The target is Sm protein F, a eukaryotic member of the protein ring that assembles on spliceosomal RNAs. The site combines its N-terminal tail, the helix that follows, and a strand near the C-terminus with neighboring loops. The binder is an antibody Fv.

Target sequence: MSFVPVNPKPFLQELIGKPALVRLKWGQEYQGTLQSVDSYMNIQLLNAVEWVNGEKTGDLGEIFIRCNNVLWISEKVPEEPEKNE

Starting binder: VH: EVQLVESGGGLVQPDGSLRLSCAVSGYSISSRFLWNWIRQTPGKGLEWVASVLSEKYKYYNPSVKGRITISRDGSKNTFYLQMNSLRAEDTAVYYCAKIYGFFAGARFDVWGQGTLVTVSS VL: DIQLTQSPSSLSASVGDRVTITCRASKSLSYNGHNYLNWYQQKPGRAPKLLIYAADVLESGVPSRFSGSGSGTDFTLTISSLQPEDFATYYCQQLFSEAWTFGQGTKVEIK

The predicted pose of the binder on its target:
């Protein structure tokens, strides 16, 4: 039952309120604020933006992602903003 | 833009001590990534040594547990490997590296250039 | 610990050849339909470079001639058409459980 050397529950709980990037096993990526993680490790993102193959494909708002669909999750650390105006 | 730079390697006597440093730039070390040391001996390949997420969550290869301590210092944006009771088999190039993400997609995505530690026999 | 055994330990091949490297784990690396197995390339004097993660996902910027496959205990790295810059040592690596381990490496030499 264990995977990766770090128990992910403490990490996920500390990530609540922070920007996150989530990749699903089928290749979709979601960027949003991690709002909650339930006892089954399912996650809720706010202001979620969907990306597929490097292209933005939607603004989804609030989404819930089942943990078994998650390939990886990470904190999205801010980089210098890009302005395409 | 994220860079990891090792320092502190060199020649050391058997049973001696050495502290390696990994300076992190482009990210705060307080970011929720796993920060790691990996070593490579000539002819043996790669061996994971230690990892730190926070002061509460530190992980060590059993082969080095009890002799090696990983730590971090947020004020210097640096994490460390303290090595004690050094032996000839500890001679290696030591890399610091960052794990991106958690779950199955976790991987070492950024590596330093390496620092050589030589334990004289 | 989970041992990773690569085959072959070394090989020599010509530019354009299809190269296959295998990695066998002493325990399954699969969980919830995911495989906890990564592949790295290392050139002499350089740090390892990530090629493939989760057994079959190509890292951004890695040429499409590299691919990975496998599940459970048996995994394969394939180079579909070997190029001169692919001279290197290749390592598989698991992040399934402590202690995380690497395969012993496969050295690829180009004739």
């Amino acid at each position: 039952m264990s995977f990766v050397p770090v128990n992910p529950k403490p990490f996920l709980q500390e990530l609540i309120g922070k920007p996150a990037l989530v990749r699903l096993k089928w290749g979709q990526e979601y960027q949003g604020t991690l709002q909650s993680v339930d006892s089954y490790m399912n996650i809720q993102l706010l202001n979620a933006v969907e990306w597929v193959n490097g292209e933005k494909t939607g603004d989804l708002g609030e989404i819930f992602i089942r943990c078994n669909n998650v390939l990886w999750i990470s904190e999205k650390v801010p980089e210098e903003p890009e302005k395409n105006e | 833009e994220v860079q990891l730079v090792e320092s502190g390697g060199g020649l050391v006597q058997p049973d001696g001590s050495l502290r390696l440093s990994c300076a992190v730039s482009g990210y705060s070390i307080s970011s929720r990534f796993l920060w790691n040391w990996i070593r490579q001996t000539p002819g043996k390949g790669l061996e994971w040594v230690a990892s730190v997420l926070s002061e509460k969550y530190k992980y060590y290869n059993p082969s080095v547990k009890g002799r090696i301590t990983i730590s971090r210092d947020g004020s210097k944006n640096t994490f460390y490997l303290q090595m004690n009771s050094l032996r000839a088999e500890d001679t290696a190039v030591y890399y610091c590296a960052k794990i991106y993400g958690f779950f199955a997609g976790a991987r070492f995505d950024v590596w330093g250039q390496g620092t050589l530690v030589t334990v004289s026999s | 610990d989970i041992q990773l055994t690569q085959s072959p330990s070394s090989l020599s091949a010509s530019v354009g050849d299809r190269v296959t490297i295998t990695c066998r784990a002493s325990k399954s690396l699969s969980y919830n339909g995911h495989n906890y197995l990564n592949w790295y390339q290392q050139k002499p004097g350089r740090a390892p470079k990530l090629l493939i993660y989760a057994a079959d996902v190509l890292e951004s910027g890695v040429p499409s001639r590299f691919s990975g496959s496998g599940s459970g205990t048996d995994f394969t790295l394939t180079i579909s058409s070997l190029q001169p810059e692919d001279f290197a040592t290749y390592y598989c690596q698991q992040l399934f459980s402590e202690a995380w381990t690497f395969g012993q490496g496969t050295k690829v030499e180009i004739k």

Binder residues are marked HC (heavy chain) or LC (light chain), and unmarked residues belong to the target. Numbering runs sequentially along each chain, not by an antibody scheme. Each candidate is compared with the parent sequence, the best design so far. All structures and binding effects here are computed predictions, not measurements.

Can you tell whether HC R32K/G105L with LC E98L damages the interface? HC R32 lies against F11, forms a salt bridge with E14 and makes a backbone hydrogen bond to E75. HC G105 pairs its backbone with that of L71, and LC E98 grazes P5.

Prediction: Yes, binding likely suffers badly. No reliable pose emerges, so there are no new contacts to inspect. Leucine may crowd the backbone pairing at HC 105, though no swap is tested alone.

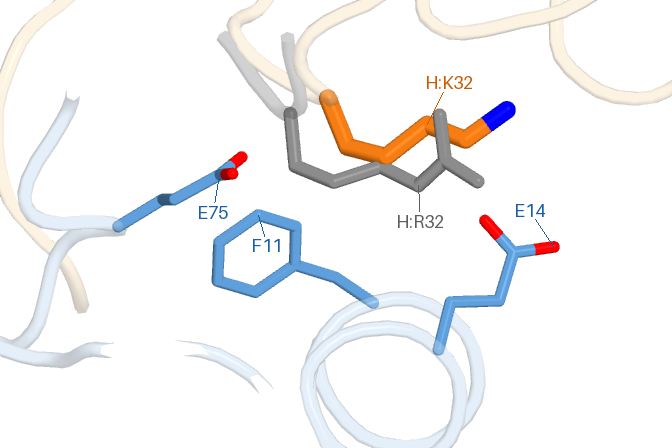
HC R32K overlaid on the earlier pose near F11, E14 and E75, with the old side chain gray, the new one orange and target residues blue. Throughout, dashed lines are the polar contacts of just the one model drawn; some don't hold up in repeat predictions, and the text doesn't count them.

Does LC H34F hurt or help binding? The histidine rests on K25 and L71 and hydrogen bonds to the backbone of N68 and V70.

Prediction: It helps, and the swap enters the parent sequence. Phenylalanine gives up the hydrogen bonds but sits against K25, V70 and L71. Nonpolar contact seems to be worth more here than those polar links.

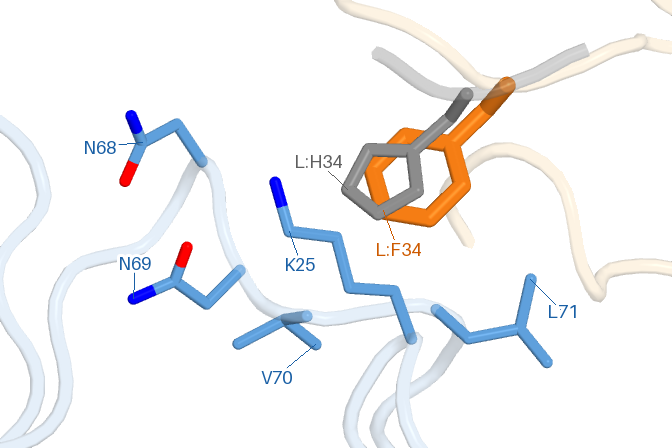
LC H34F beside target K25, N68, N69, V70 and L71.

What consequence does HC G101M have for binding? This glycine, in the third heavy-chain binding loop, only brushes I73 and S74.

Prediction: Binding becomes much weaker. Methionine reaches W72 and LC W100 gains contact with P5, while HC R32 loses a contact with L15. These small shifts hardly explain the drop, but the loop may need glycine's small size or backbone freedom.

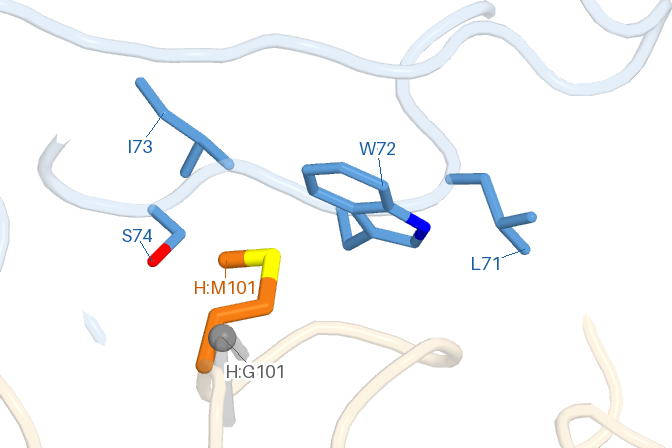
HC G101M beside target L71, W72, I73 and S74.

Would HC Y100T/G105W with LC S97I be a step backward? HC Y100 covers W72 and S74, HC G105 bonds to the L71 backbone, and LC S97 just reaches P5.

Prediction: Yes, binding worsens sharply, and the complex cannot be placed with confidence. Losing the ring at HC 100 and adding bulk at HC 105 are both plausible causes.

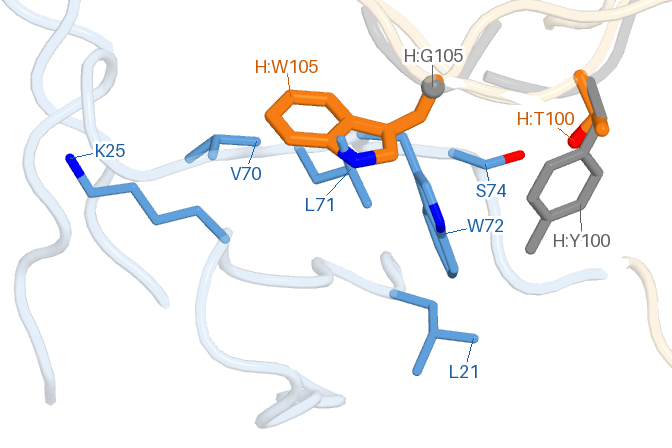
HC G105W/Y100T overlaid on the earlier pose, near target L21, K25, V70, L71, W72 and S74.

Does HC R32K/F103I with LC Y31D/N32D make the binder less effective? HC R32 now touches E14, L15 and E75, close to the like charge of K18. HC F103 nestles against P8, V70 and I73. LC Y31 has no steady partner, and LC N32 grazes N68.

Prediction: Yes, less effective. The lysine keeps the E14 salt bridge, but the isoleucine retains only P8, and the aspartates make little or no contact. Elsewhere, HC Y57 gains E14 and HC Y59 gains F3, while LC W100 loses V6. Reduced hydrophobic packing at HC 103 is a reasonable suspect among the four swaps.

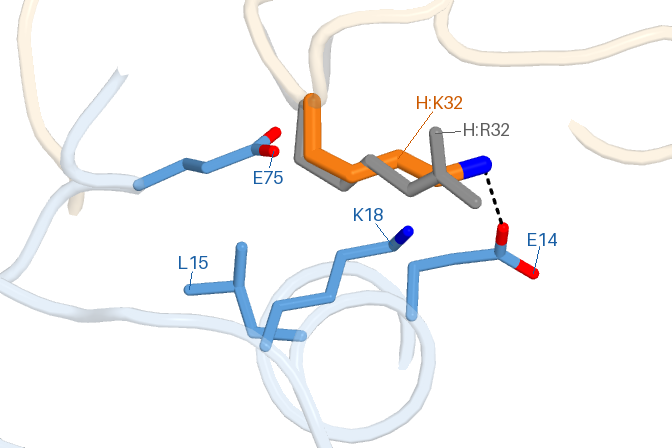
HC R32K beside target E14, L15, K18 and E75.

Can you tell whether HC G101I with LC N32D/F34H harms the interface? HC G101 skims I73 and S74, LC N32 skims N68, and LC F34 presses on K25, V70 and L71.

Prediction: Yes, binding likely suffers greatly. There is no dependable pose to read. Still, replacing this glycine and having histidine at LC 34 have each fared worse on their own, so both probably contribute.

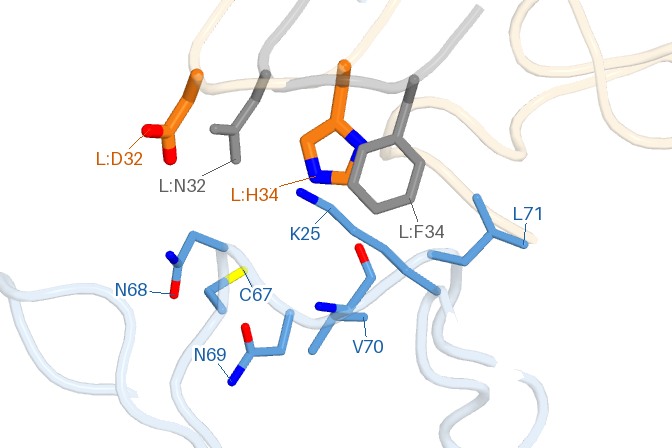
LC F34H/N32D beside target K25, C67, N68, N69, V70 and L71.

Does LC F34Y help or hurt? It adds a hydroxyl to the ring that meets K25, V70 and L71.

Prediction: It hurts. Tyrosine contacts K25, N68 and L71 and hydrogen bonds to the backbone of N68, N69 and V70. As with histidine, such bonds may not repay the cost of pulling a polar group out of water.

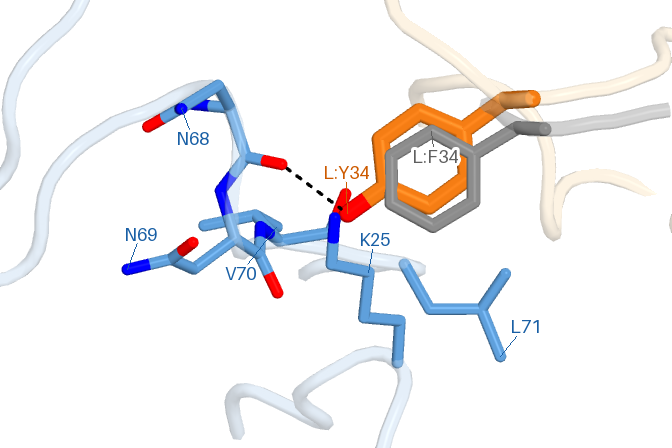
LC F34Y beside target K25, N68, N69, V70 and L71.

What does HC R32K/Y100F do to binding? The arginine pairs with E14, touches L15 and bonds to E75, with positive K18 nearby. The tyrosine lies on W72 and S74.

Prediction: Binding becomes stronger, and both swaps carry forward. Lysine keeps the salt bridge and the E75 bond while packing against F11, E14, L15 and K18. Phenylalanine keeps W72 and S74. Lysine may ease repulsion from K18, or the tyrosine hydroxyl may be a burden, but the effects are not separated.

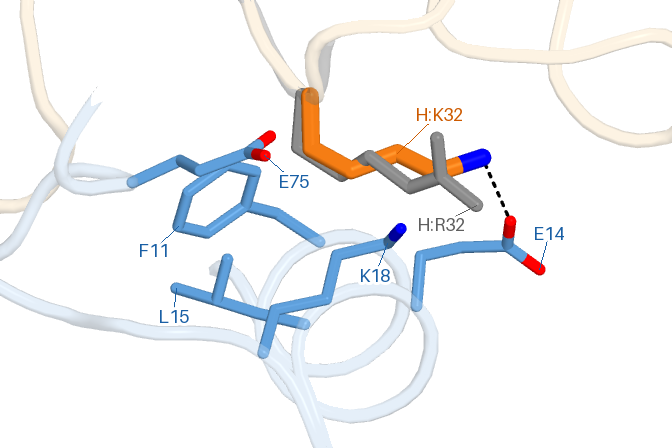
HC R32K beside target F11, E14, L15, K18 and E75.

Would HC L53F/K58I with LC N32D set the binder back? HC L53 leans on F11 and E14 in the helix, HC K58 has no lasting contact, and LC N32 rests on N68.

Prediction: No, it is a step forward, and all three join the parent sequence. HC F53 meets the same partners, HC I58 stays off the target, and LC D32 only brushes N68. HC K32 adds packing with E75, and HC Y57 with F11. A broader aromatic surface around F11 could explain the gain, though no swap is isolated.

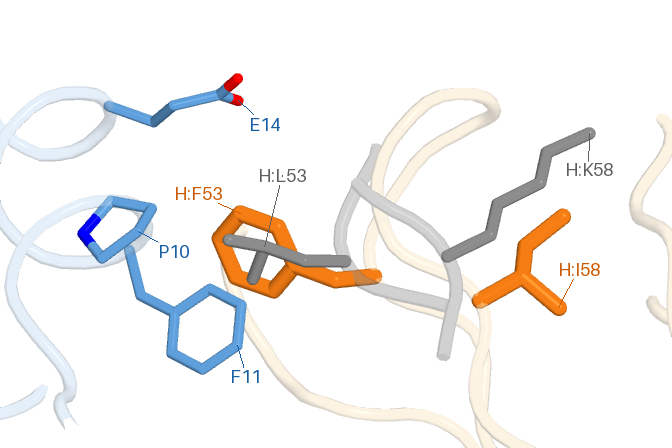
HC L53F/K58I with target P10, F11 and E14.

Does HC Y27R/F100Y with LC D32T/F34W leave the binder less effective? HC Y27 touches V77, and HC F100 touches W72 and S74. LC D32 grazes N68, while LC F34 fits against K25, N68, V70 and L71.

Prediction: Yes, less effective. Both heavy-chain positions keep their partners, and LC T32 makes no steady contact. Tryptophan meets K25, N69, V70 and L71 and hydrogen bonds to the N68 backbone. This fits a preference for a nonpolar ring at LC 34, although the other swaps may share the blame.

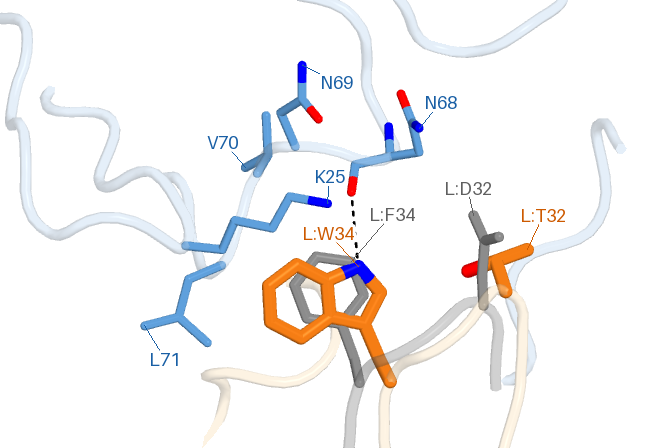
LC F34W/D32T with target K25, N68, N69, V70 and L71.

Can you tell whether HC S30N with LC L95I damages the interface? Neither original residue touches the target consistently.

Prediction: No, binding likely holds at about the same level, and the parent sequence stays as it is. The asparagine finds no partner and the isoleucine only grazes V4, which is probably too little to matter.

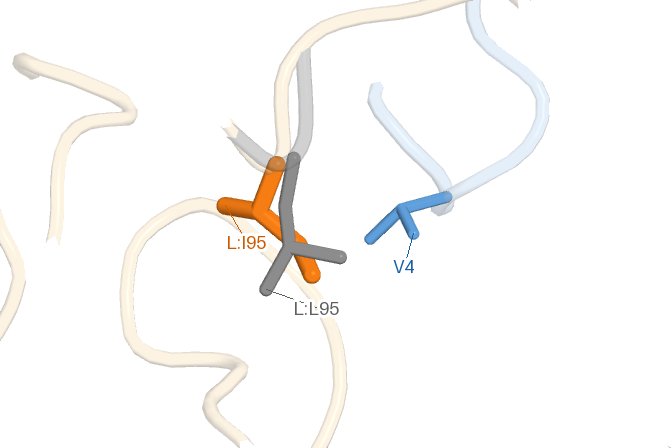
LC L95I near target V4.

Does HC I29V/S30N with LC L95I/E98W hurt or help? Of the four original residues, only LC E98 has a steady contact, with M1.

Prediction: It helps, and all four swaps are kept. LC W98 settles on V6, while the other three have no steady contact. LC W100 also gains V6, HC Y57 gains E14, and HC F102 gains L12. Since HC S30N with LC L95I looks neutral, tryptophan against the hydrophobic tail is an appealing explanation, but HC I29V or a combined effect cannot be excluded.

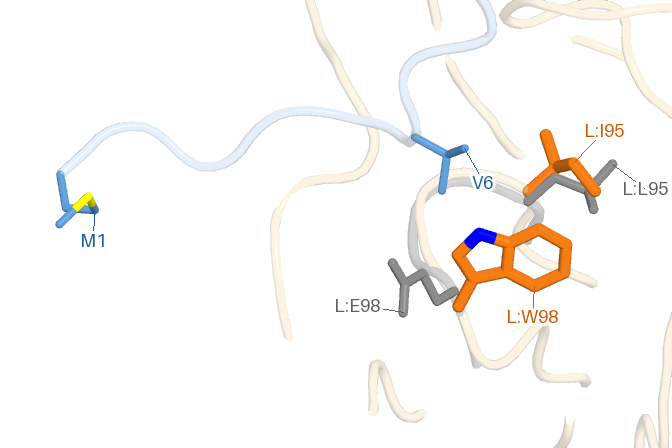
LC E98W/L95I with target M1 and V6.

What consequence does HC G101I with LC Y53L have? The glycine lightly touches I73 and S74. LC Y53, a framework residue, lies against L71 and W72 and hydrogen bonds to W72.

Prediction: Binding becomes far weaker. Isoleucine reaches F11, L12 and L15 and pairs with the I73 backbone, while leucine keeps only L71. HC F103 and HC R107 gain contacts, but HC F102 loses P8 and F11, and HC F33 loses V77. The loop appears to rearrange unfavorably, and the lost W72 hydrogen bond may add to the cost.

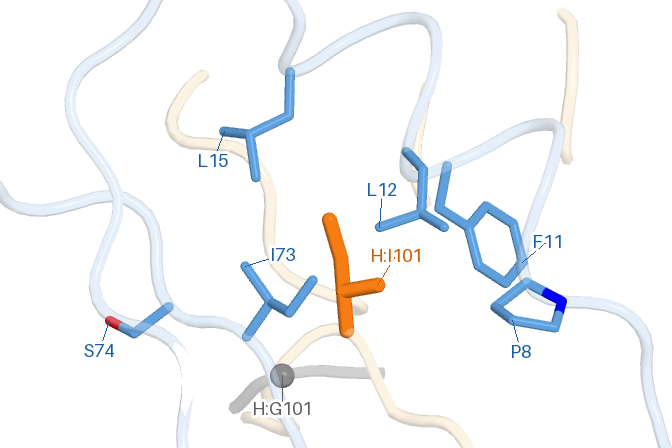
HC G101I with target P8, F11, L12, L15, I73 and S74.

Would HC F53D/F103K with LC Y31F/F96L be a step backward? HC F53 covers F11 and E14, and HC F103 sits among P8, L12, M41, V70 and I73. LC Y31 touches V4 and P5. LC F96 lines F3, V4 and P5 and pairs with the V6 backbone.

Prediction: Yes, binding worsens severely, leaving no trustworthy pose. Putting charges against largely hydrophobic surfaces is the likeliest cause, though the light-chain swaps may also matter.

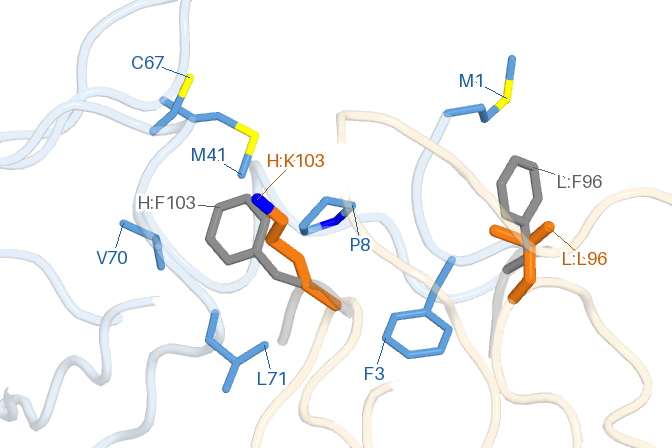
HC F103K and LC F96L with target M1, F3, P8, M41, C67, V70 and L71.

Does HC F103G with LC Y31E render the binder less effective? The phenylalanine fills the hydrophobic patch around L12, M41 and I73, and the tyrosine rests on V4 and P5.

Prediction: Yes, less effective. Glycine merely brushes L71, and glutamate keeps only P5. HC F102 also loses packing with P8 and I73, and HC Y57 with E14. Emptying the patch probably loosens its surroundings, although the loss cannot be assigned to one swap.

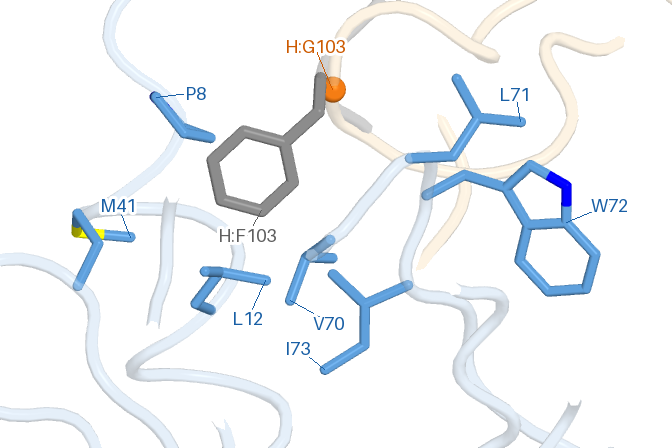
HC F103G with target P8, L12, M41, V70, L71, W72 and I73.

The best design overall carries HC I29V/S30N/R32K/L53F/K58I/Y100F and LC N32D/H34F/L95I/E98W. It is predicted to be far better than the starting binder, with a confidently modelled interface.

Final binder: VH: EVQLVESGGGLVQPDGSLRLSCAVSGYSVNSKFLWNWIRQTPGKGLEWVASVFSEKYIYYNPSVKGRITISRDGSKNTFYLQMNSLRAEDTAVYYCAKIFGFFAGARFDVWGQGTLVTVSS VL: DIQLTQSPSSLSASVGDRVTITCRASKSLSYDGFNYLNWYQQKPGRAPKLLIYAADVLESGVPSRFSGSGSGTDFTLTISSLQPEDFATYYCQQIFSWAWTFGQGTKVEIK

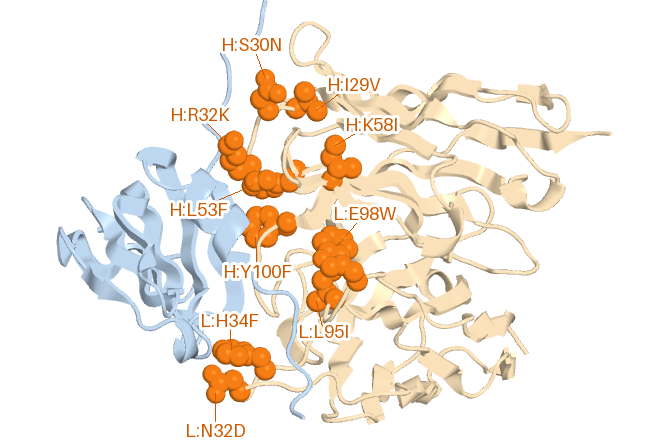
The final complex, with the target pale blue, the binder pale orange and side chains that differ from the start as orange spheres.

The predictions favor a binder that pairs its backbone with the target's strand and surrounds that pairing with aromatic rings. HC F102 bonds to I73, and HC A104 and HC G105 bond to L71. HC F103 fills the hydrophobic patch between helix and strand, while HC F100 and LC Y53 cover W72. Glycine is favored at HC 101 and, on less direct evidence, at HC 105.

Along the helix, the favored design sets HC F53 and HC Y57 against F11, with HC K32 supplying a positive charge for E14. Along the tail, it uses the rings of LC Y31, LC F96, LC W98 and LC W100. The clearest single preference for a ring is phenylalanine at LC 34.

The predictions argue against bulk at either glycine, smaller or charged residues at HC 103, and polar rings at LC 34, even when they add hydrogen bonds.